Scientist: The target is a probable molybdenum cofactor guanylyltransferase from Mycobacteroides franklinii: MNHLAAVVLTGGASRRMGRDKAAIRLGGETLVQRVVQSVSSRCAPVIVVRAPNQEITDVQATVIEDRDPGQGPLVALGQGLRAAAEGGAARAFVCAVDMPLIAPALIDELAVGSDRIALATAGGRDHYLAAVYDVGLCGTIDELASAGERRLGALIERVGAQRISISDPQWIVNVNTAADLAALPPLP

The starting design is a 67-residue minibinder: SLSKEERIKLAEKVEKEATKLDKEDKKAFKEALKKGIINQKDADINMKAVDEAYDDAMDIKEELLNQ

In silico complex, binder last:
């Protein structure tokens, strides 16, 4: 079995639903706990990249701090991929903390891809933070960032990506607000 | 830096938006509880976080008005 890590990007502190959407409770746990637990069934190590001053507690993951906060996810992704490489992984499943319905089957579908990036598509949209990345791309990210680039799409443009139409778009629905939470289907 | 007038306008906007969000978020969490999406313990913790966010916004309003 190829070593597959997970990189969970928290996107920084959100003031919308309290201080931090990663701490929203669903099903007896926080969103970050839920996501970490879900990806742990397929991935090791699990890396969480947090904002400065963001409290991430009670997770079975390596927690690292985003060194370039507020500039989008590109640098945070590079940090996570480097940590995954240091943990011995060749690839990493990358997701956002606001996707609490991630299922192991999503990871299975994306892990079939052989390109350096295999990303989920649903509803005609590419999801750069629901994807499997070659951890060696941390070097490419460093080059892009050194040139002043901060858009995650620039990495995709530079490297290309295999696009995988996922079986269940509900796996990657975002929960950013209390209204989003209230709109979820009943949990199994 | 912001002028005095700009700070007053921003403080009023902060309060108005925070009040609206507080009401909307509490309503949504109560709906989620009624639908069984979250349990009472989760709803209590989530709504406490909404209260804390409101208090933080009022601190920002106070800081803007007292410069």
């Amino acid at each position: 079995m190829n070593h597959l890590a997970a990189v969970v990007l928290t996107g920084g502190a959100s003031r919308r639903m309290g201080r931090d959407k990663a701490a929203i409770r669903l099903g007896g746990e926080t969103l970050v706990q839920r996501v970490v637990q879900s990806v742990s069934s397929r991935c090791a190590p699990v890396i969480v990249v947090r904002a400065p001053n963001q409290e991430i507690t009670d997770v079975q993951a390596t927690v690292i701090e985003d060194r370039d906060p507020g500039q989008g996810p590109l640098v945070a992704l590079g940090q996570g991929l480097r940590a995954a490489a240091e943990g011995g992984a060749a690839r990493a499943f990358v997701c956002a903390v606001d996707m609490p319905l991630i299922a192991p089957a999503l990871i299975d579908e994306l892990a079939v891809g052989s390109d350096r990036i295999a990303l989920a598509t649903a509803g005609g949209r590419d999801h750069y933070l629901a994807a499997v990345y070659d951890v060696g791309l941390c070097g490419t990210i460093d080059e892009l960032a050194s040139a002043g680039e901060r858009r995650l799409g620039a990495l995709i443009e530079r490297v290309g990506a295999q696009r995988i139409s996922i079986s269940d778009p509900q796996w990657i629905v975002n929960v950013n607000t209390a209204a989003d939470l209230a709109a979820l289907p009943p949990l199994p | 830096s912001l002028s005095k007038e700009e700070r007053i306008k921003l403080a009023e906007k902060v309060e108005k938006e925070a009040t609206k969000l507080d009401k909307e978020d509490k309503k949504a969490f109560k709906e989620a509880l009624k639908k069984g999406i979250i349990n009472q313990k989760d709803a209590d913790i989530n709504m406490k976080a909404v209260d804390e966010a409101y208090d933080d916004a009022m601190d920002i309003k106070e800081e803007l008005l007292n410069q």

Where do they meet?

Colleague: The site joins the target's loop-rich stretch from Arg16 to Glu29 with its helix around Ala178, Leu181 and Ala182. The binder's first helix lies against that helix and Arg16, while its second runs past target Arg19 and Arg25. All structures and binding effects here come from computation, so none should be taken as an experimental result.

Scientist: What happens with Ala28→Glu and Ile45→Leu together?

Colleague: That mutant is a poorer predicted binder. In the first helix, Ala28 rests on target Ala178, and glutamate reaches Ala179 as well. In the second, leucine meets target Arg25 just as isoleucine does. A carboxylate may sit badly against two alanines, but the substitutions' effects can't be separated.

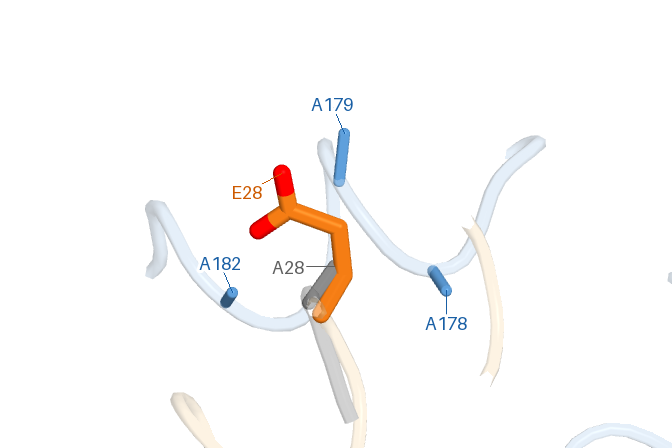
Ala28→Glu near target Ala178, Ala179 and Ala182, with the old side chain gray, the new one orange and target residues blue. Each close-up shows one of several predicted models, with close polar atoms joined by dashes; the description keeps to bonds found in a majority of the models.

Scientist: And Val14→Ile?

Colleague: Predicted binding is essentially unchanged. Neither side chain makes lasting contact with the target from this first-helix position, so the starting design remains the current lead.

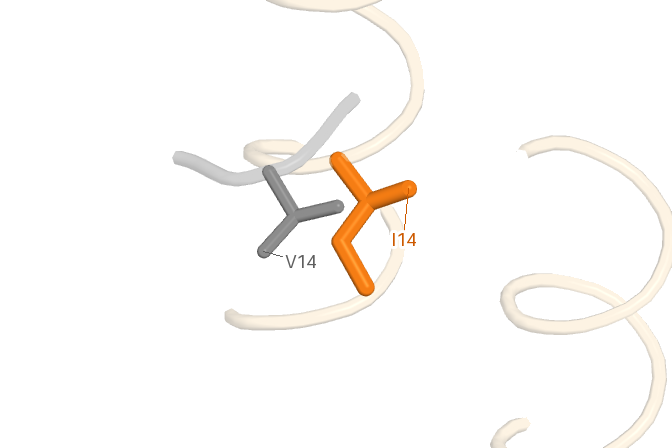
Val14→Ile, with no target residue close enough to draw.

Scientist: What does Phe29→Gln do?

Colleague: It brings a large predicted loss. Phe29 lies against target Ala178 and Leu181, whereas the glutamine mutant has no reliable bound arrangement. A flexible, polar amide is probably a poor replacement for a broad ring on this hydrophobic patch.

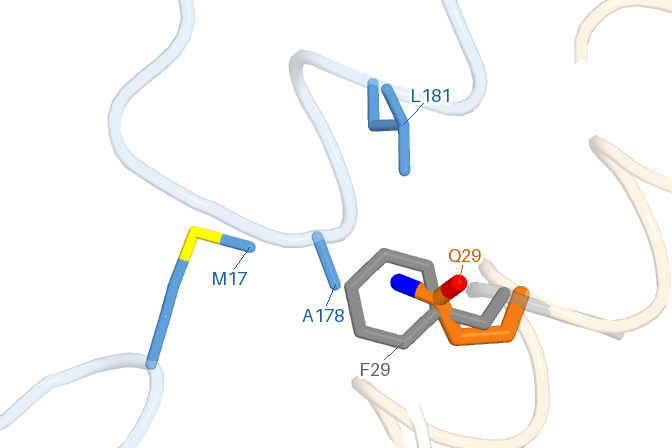
Phe29→Gln beside target Met17, Ala178 and Leu181.

Scientist: How about Ala18→Gly?

Colleague: The prediction hardly moves. Neither residue engages the target from this part of the first helix. Binder Asp42 picks up a contact with target Leu26, without evident benefit.

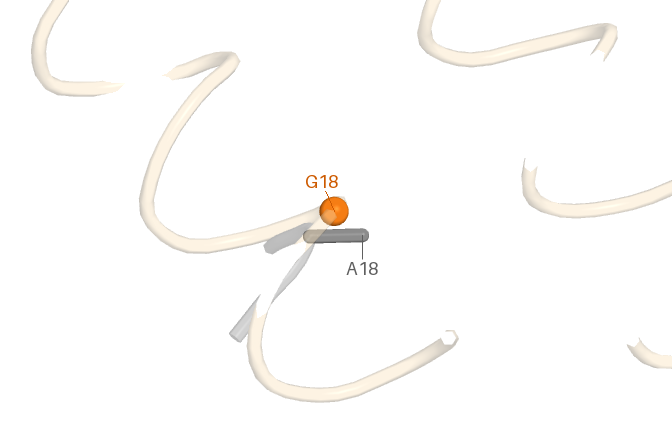
Ala18→Gly, with no target residue within drawing range.

Scientist: Suppose Phe29→Leu comes with Ile37→Met?

Colleague: The mutant is expected to be a much weaker binder. It has no dependable placement, so neither the ring's contacts nor that of Ile37, in the connecting loop, with target Ala182 can be followed. Hydrophobicity alone may be insufficient at position 29, though the methionine could also be responsible.

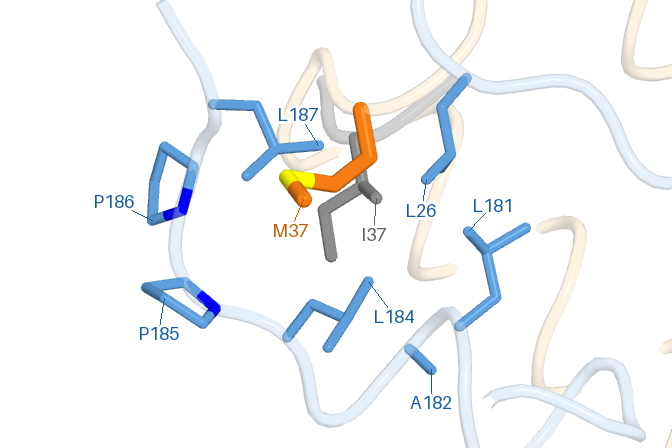
Ile37→Met near target Leu181, Ala182 and Leu184.

Scientist: What about Ala28→Met with Glu52→Asp?

Colleague: A large predicted loss, with the binder's position left uncertain. Ala28 already touches target Ala178, while Glu52 in the second helix only grazes target Arg19. That makes crowding by methionine a plausible cause, though an unproven one.

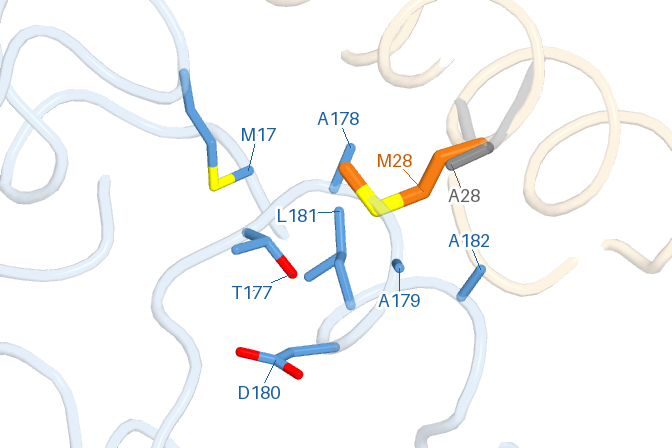
Ala28→Met, laid onto the earlier design's pose, near target Ala178, Ala179 and Ala182.

Scientist: And Val14→Ile paired with Asp51→Ser?

Colleague: This is a better predicted binder and becomes the current lead, carrying both substitutions forward. Neither position holds a steady target contact before or after, so the contacts don't explain it. Since Val14→Ile alone is neutral, the gain seems to need Ser51 in the second helix, by itself or in combination.

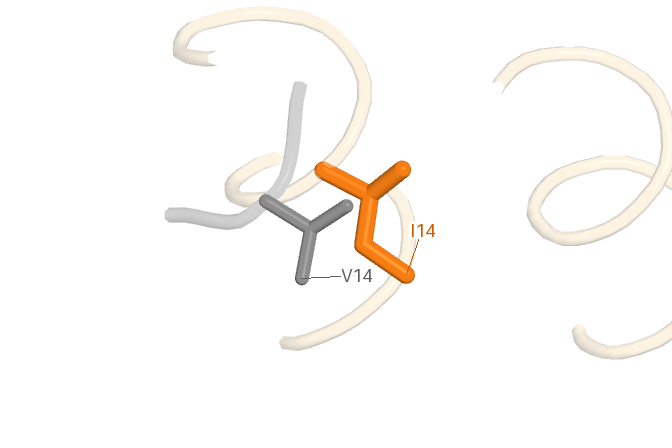
Val14→Ile in the paired mutant, with no target residue near enough to show.

Scientist: How does Asp42→Gln fare?

Colleague: It is a far poorer predicted binder than the current lead. From the second helix, Asp42 packs against target Arg25, forms a salt bridge with it, and hydrogen-bonds to the backbone of target Gly27 and Gly28. Glutamine is longer and uncharged, which probably disrupts that network, and no convincing complex emerges.

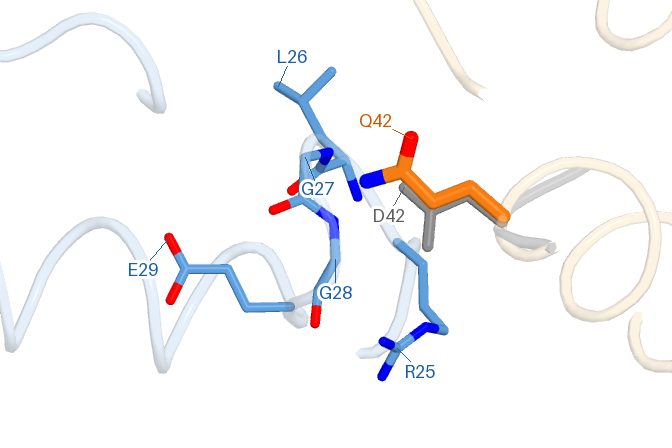
Asp42→Gln, laid onto the earlier design's pose, beside the target loop from Arg25 to Glu29.

Scientist: What comes of Ala28→Val with Asp56→Ser?

Colleague: Another large predicted loss, without a trustworthy binding geometry. Asp56 pairs with target Arg19 in the starting design but has no steady contact in the current lead. Suspicion therefore falls more on valine, whose branched side chain may crowd target Ala178 and is less suited to a helix.

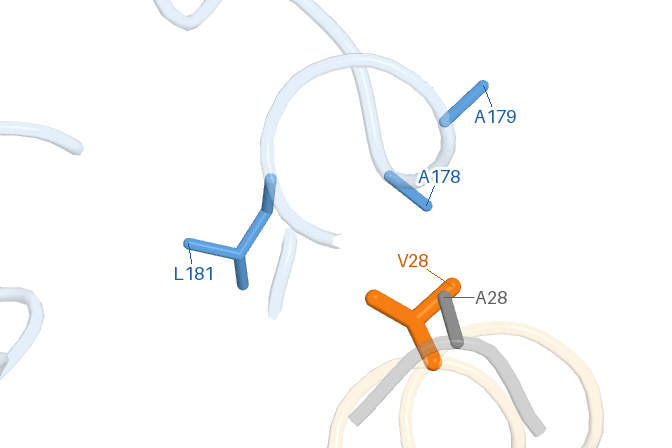
Ala28→Val beside target Ala178, Ala179 and Leu181.

Scientist: And Ala28→Gly with Val50→Ala?

Colleague: A predicted gain, so both join the current lead. Glycine only brushes target Ala178, Ala179 and Ala182, and binder Asp25 stops packing against Ala178. Ala50 in the second helix just reaches target Arg19, where valine has no steady contact. Less bulk may let the helices settle better, which fits the losses with larger residues at 28, but every one of those mutants carries a second substitution too.

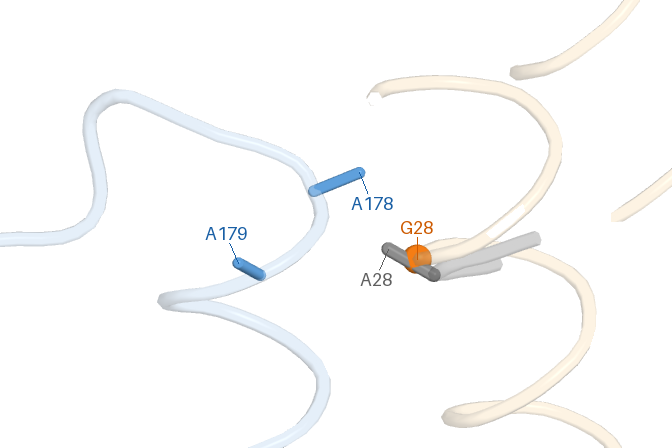
Ala28→Gly opposite target Ala178 and Ala179.

Scientist: What about Asp42→Glu with Ala57→Arg?

Colleague: Expect a much weaker binder. Glutamate keeps the backbone hydrogen bonds to target Gly27 and Gly28 and lies against Leu26 and Gly27, but loses both the packing and the salt bridge with Arg25. Position 57 makes no lasting contact either way. Taken with the glutamine result, this suggests that aspartate's short reach matters, although Arg57 may contribute.

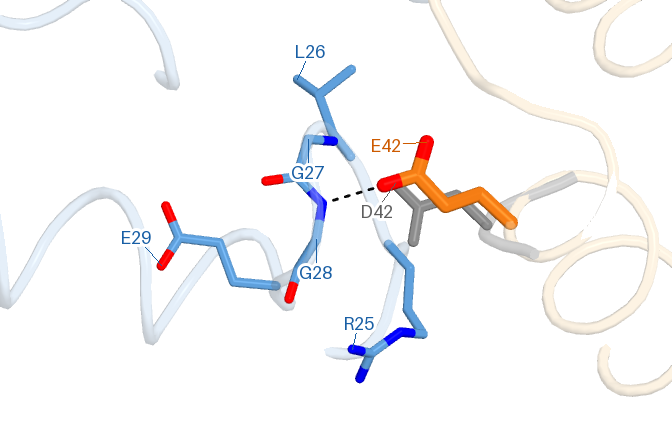
Asp42→Glu beside target Arg25, Leu26, Gly27 and Gly28.

Scientist: How do Ile14→Glu and Asp56→Glu turn out?

Colleague: Predicted binding stays about level, and neither is kept. In the current lead, Ile14 now rests on target Met17. Glutamate trades that for a salt bridge with target Arg15, and Glu56 adds one with target Arg19. Exposed charge pairs compete with water, so they may only offset the lost packing.

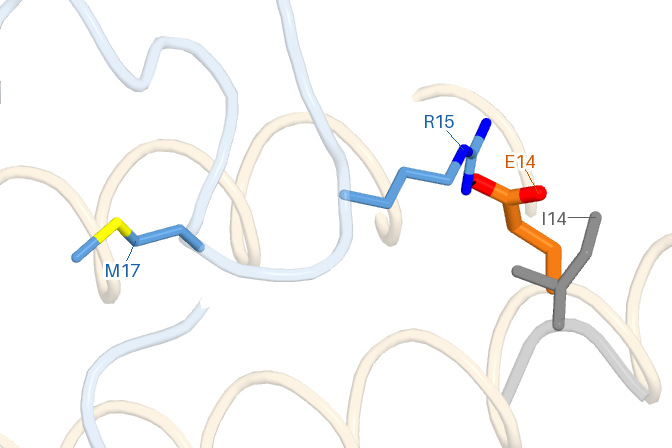
Ile14→Glu near target Arg15 and Met17.

Scientist: And Glu24→Leu with Ala49→Leu?

Colleague: There is no clear predicted change. Position 24 in the first helix skims target Ala178 with either side chain. Ala49 in the second only grazes target Arg19, whereas leucine packs against target Ala23, and binder Ala53 gains contact with Arg19. The added packing brings no evident advantage, and the current lead stands.

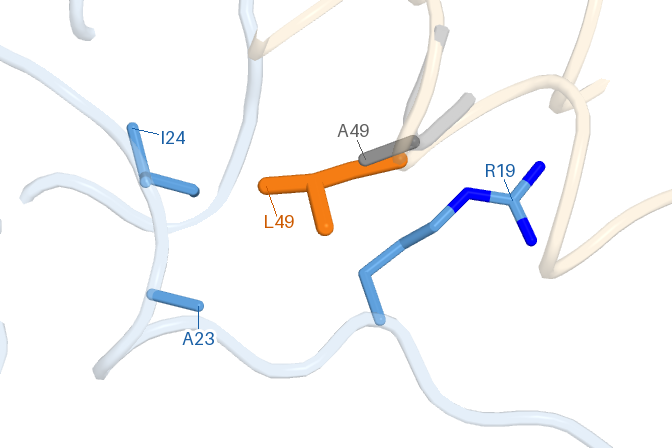
Ala49→Leu near target Arg19, Ala23 and Ile24.

Scientist: What follows from Asn46→Lys with Ile60→Gly?

Colleague: The predicted loss is large, and the binder finds no well-defined position. Asn46 lies against target Arg25 and hydrogen-bonds to its backbone, while Ile60 rests on target Arg16. Lysine would put a positive charge beside an arginine, and glycine removes packing and may loosen the second helix. Either could account for it.

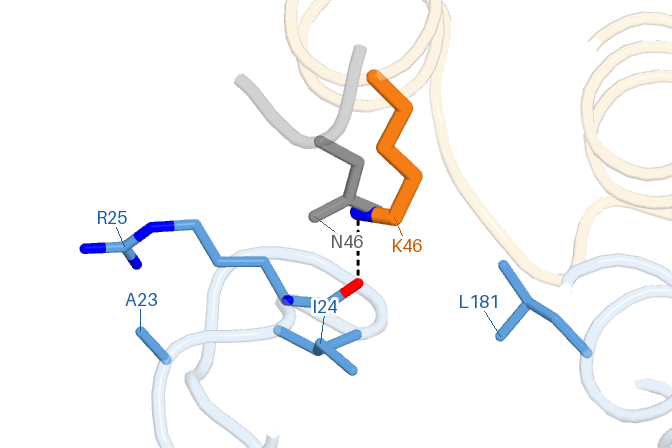
Asn46→Lys near target Ala23, Ile24, Arg25 and Leu181.

Scientist: What does Phe29→Tyr do?

Colleague: It is expected to be a stronger binder and becomes the current lead. Tyrosine preserves the ring's packing on target Ala178 and Leu181, while binder Leu21 and Ala53 both gain contact with target Arg19. No hydrogen bond appears for the hydroxyl, so a subtle shift in seating may be the reason.

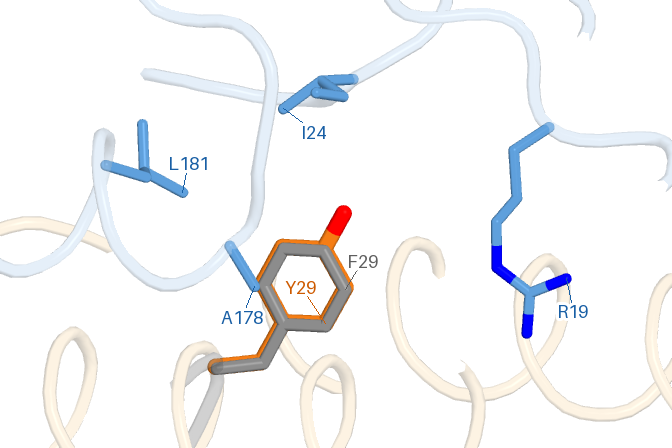
Phe29→Tyr among target Arg19, Ile24, Ala178 and Leu181.

Scientist: And Ile38→Met with Ala53→Asp?

Colleague: That pair makes a poorer predicted binder. Ile38 in the connecting loop nestles against target Leu26 and Leu181, whereas methionine only skims them and Arg25. Asp53 grazes target Arg19 without a salt bridge, replacing alanine's closer fit. Binder Leu21 also loses target Arg16, and binder Ala32 loses Leu181, suggesting a generally looser interface.

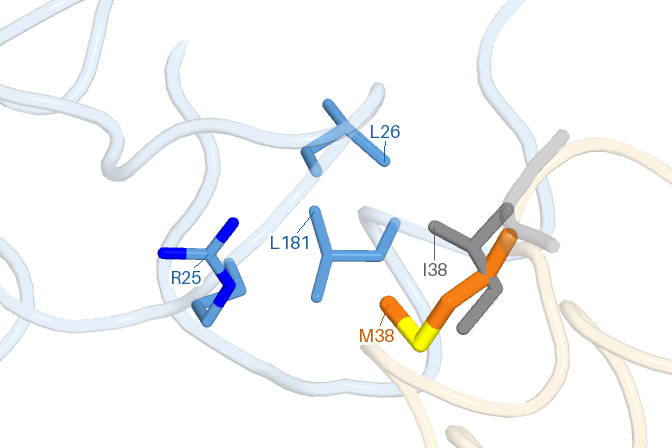
Ile38→Met beside target Arg25, Leu26 and Leu181.

Scientist: How about Ile14→Met with Asp25→Pro?

Colleague: A large predicted loss. Methionine makes only glancing contact with target Met17. Asp25, which pairs with target Arg19 in the current lead, gives way to a proline that scarcely reaches target Ala178. Binder Leu21 and Ala53 lose their contacts with target Arg16 and Arg19, respectively. Proline probably distorts the first helix as well as removing the salt bridge, though its effect isn't isolated.

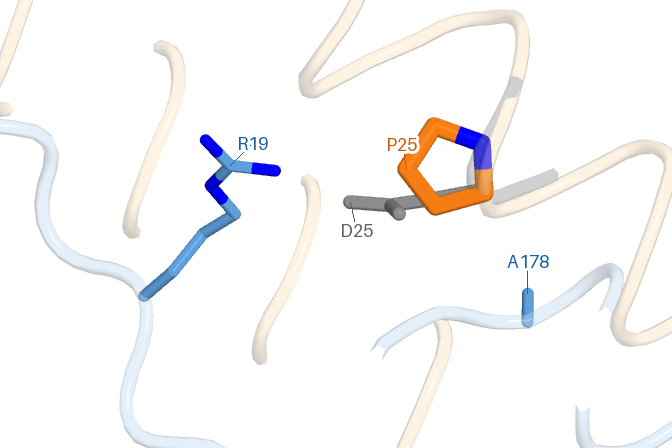
Asp25→Pro near target Arg19 and Ala178.

Scientist: Which design comes out best overall?

Colleague: The one combining Val14→Ile, Ala28→Gly, Phe29→Tyr, Val50→Ala and Asp51→Ser. It is a far better predicted binder than the starting design, with a confidently modelled interface: SLSKEERIKLAEKIEKEATKLDKEDKKGYKEALKKGIINQKDADINMKAASEAYDDAMDIKEELLNQ

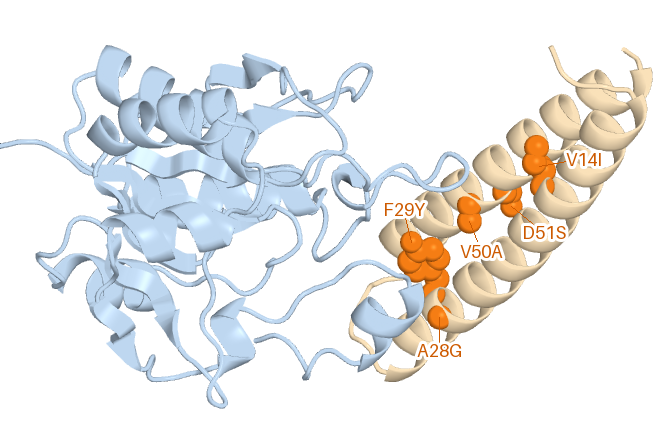
The final complex, with the target pale blue, the binder pale orange and side chains that differ from the start as orange spheres.

Scientist: So what does this target want from a binder?

Colleague: The predictions favor an aromatic ring at binder position 29, preferably tyrosine, against target Ala178 and Leu181, with a very small neighbor at 28. Ala32, Ile37 and Ile38 extend that hydrophobic contact across target Leu26, Leu181, Ala182 and Leu184. At the target's Arg25 loop, they favor aspartate at 42 for its charge and short reach, supported by Ile45 and Asn46. Around target Arg16, Met17 and Arg19, the modelled interface uses nonpolar Ile14, Leu21 and Ala53, with salt bridges from Glu17 and Asp25.

They argue against losing the ring at 29 or lengthening residue 42. On evidence from paired substitutions, they also disfavor bulk at 28, proline at 25 and lysine at 46. Extra salt bridges or hydrophobic contacts at the edges do not by themselves promise a predicted gain.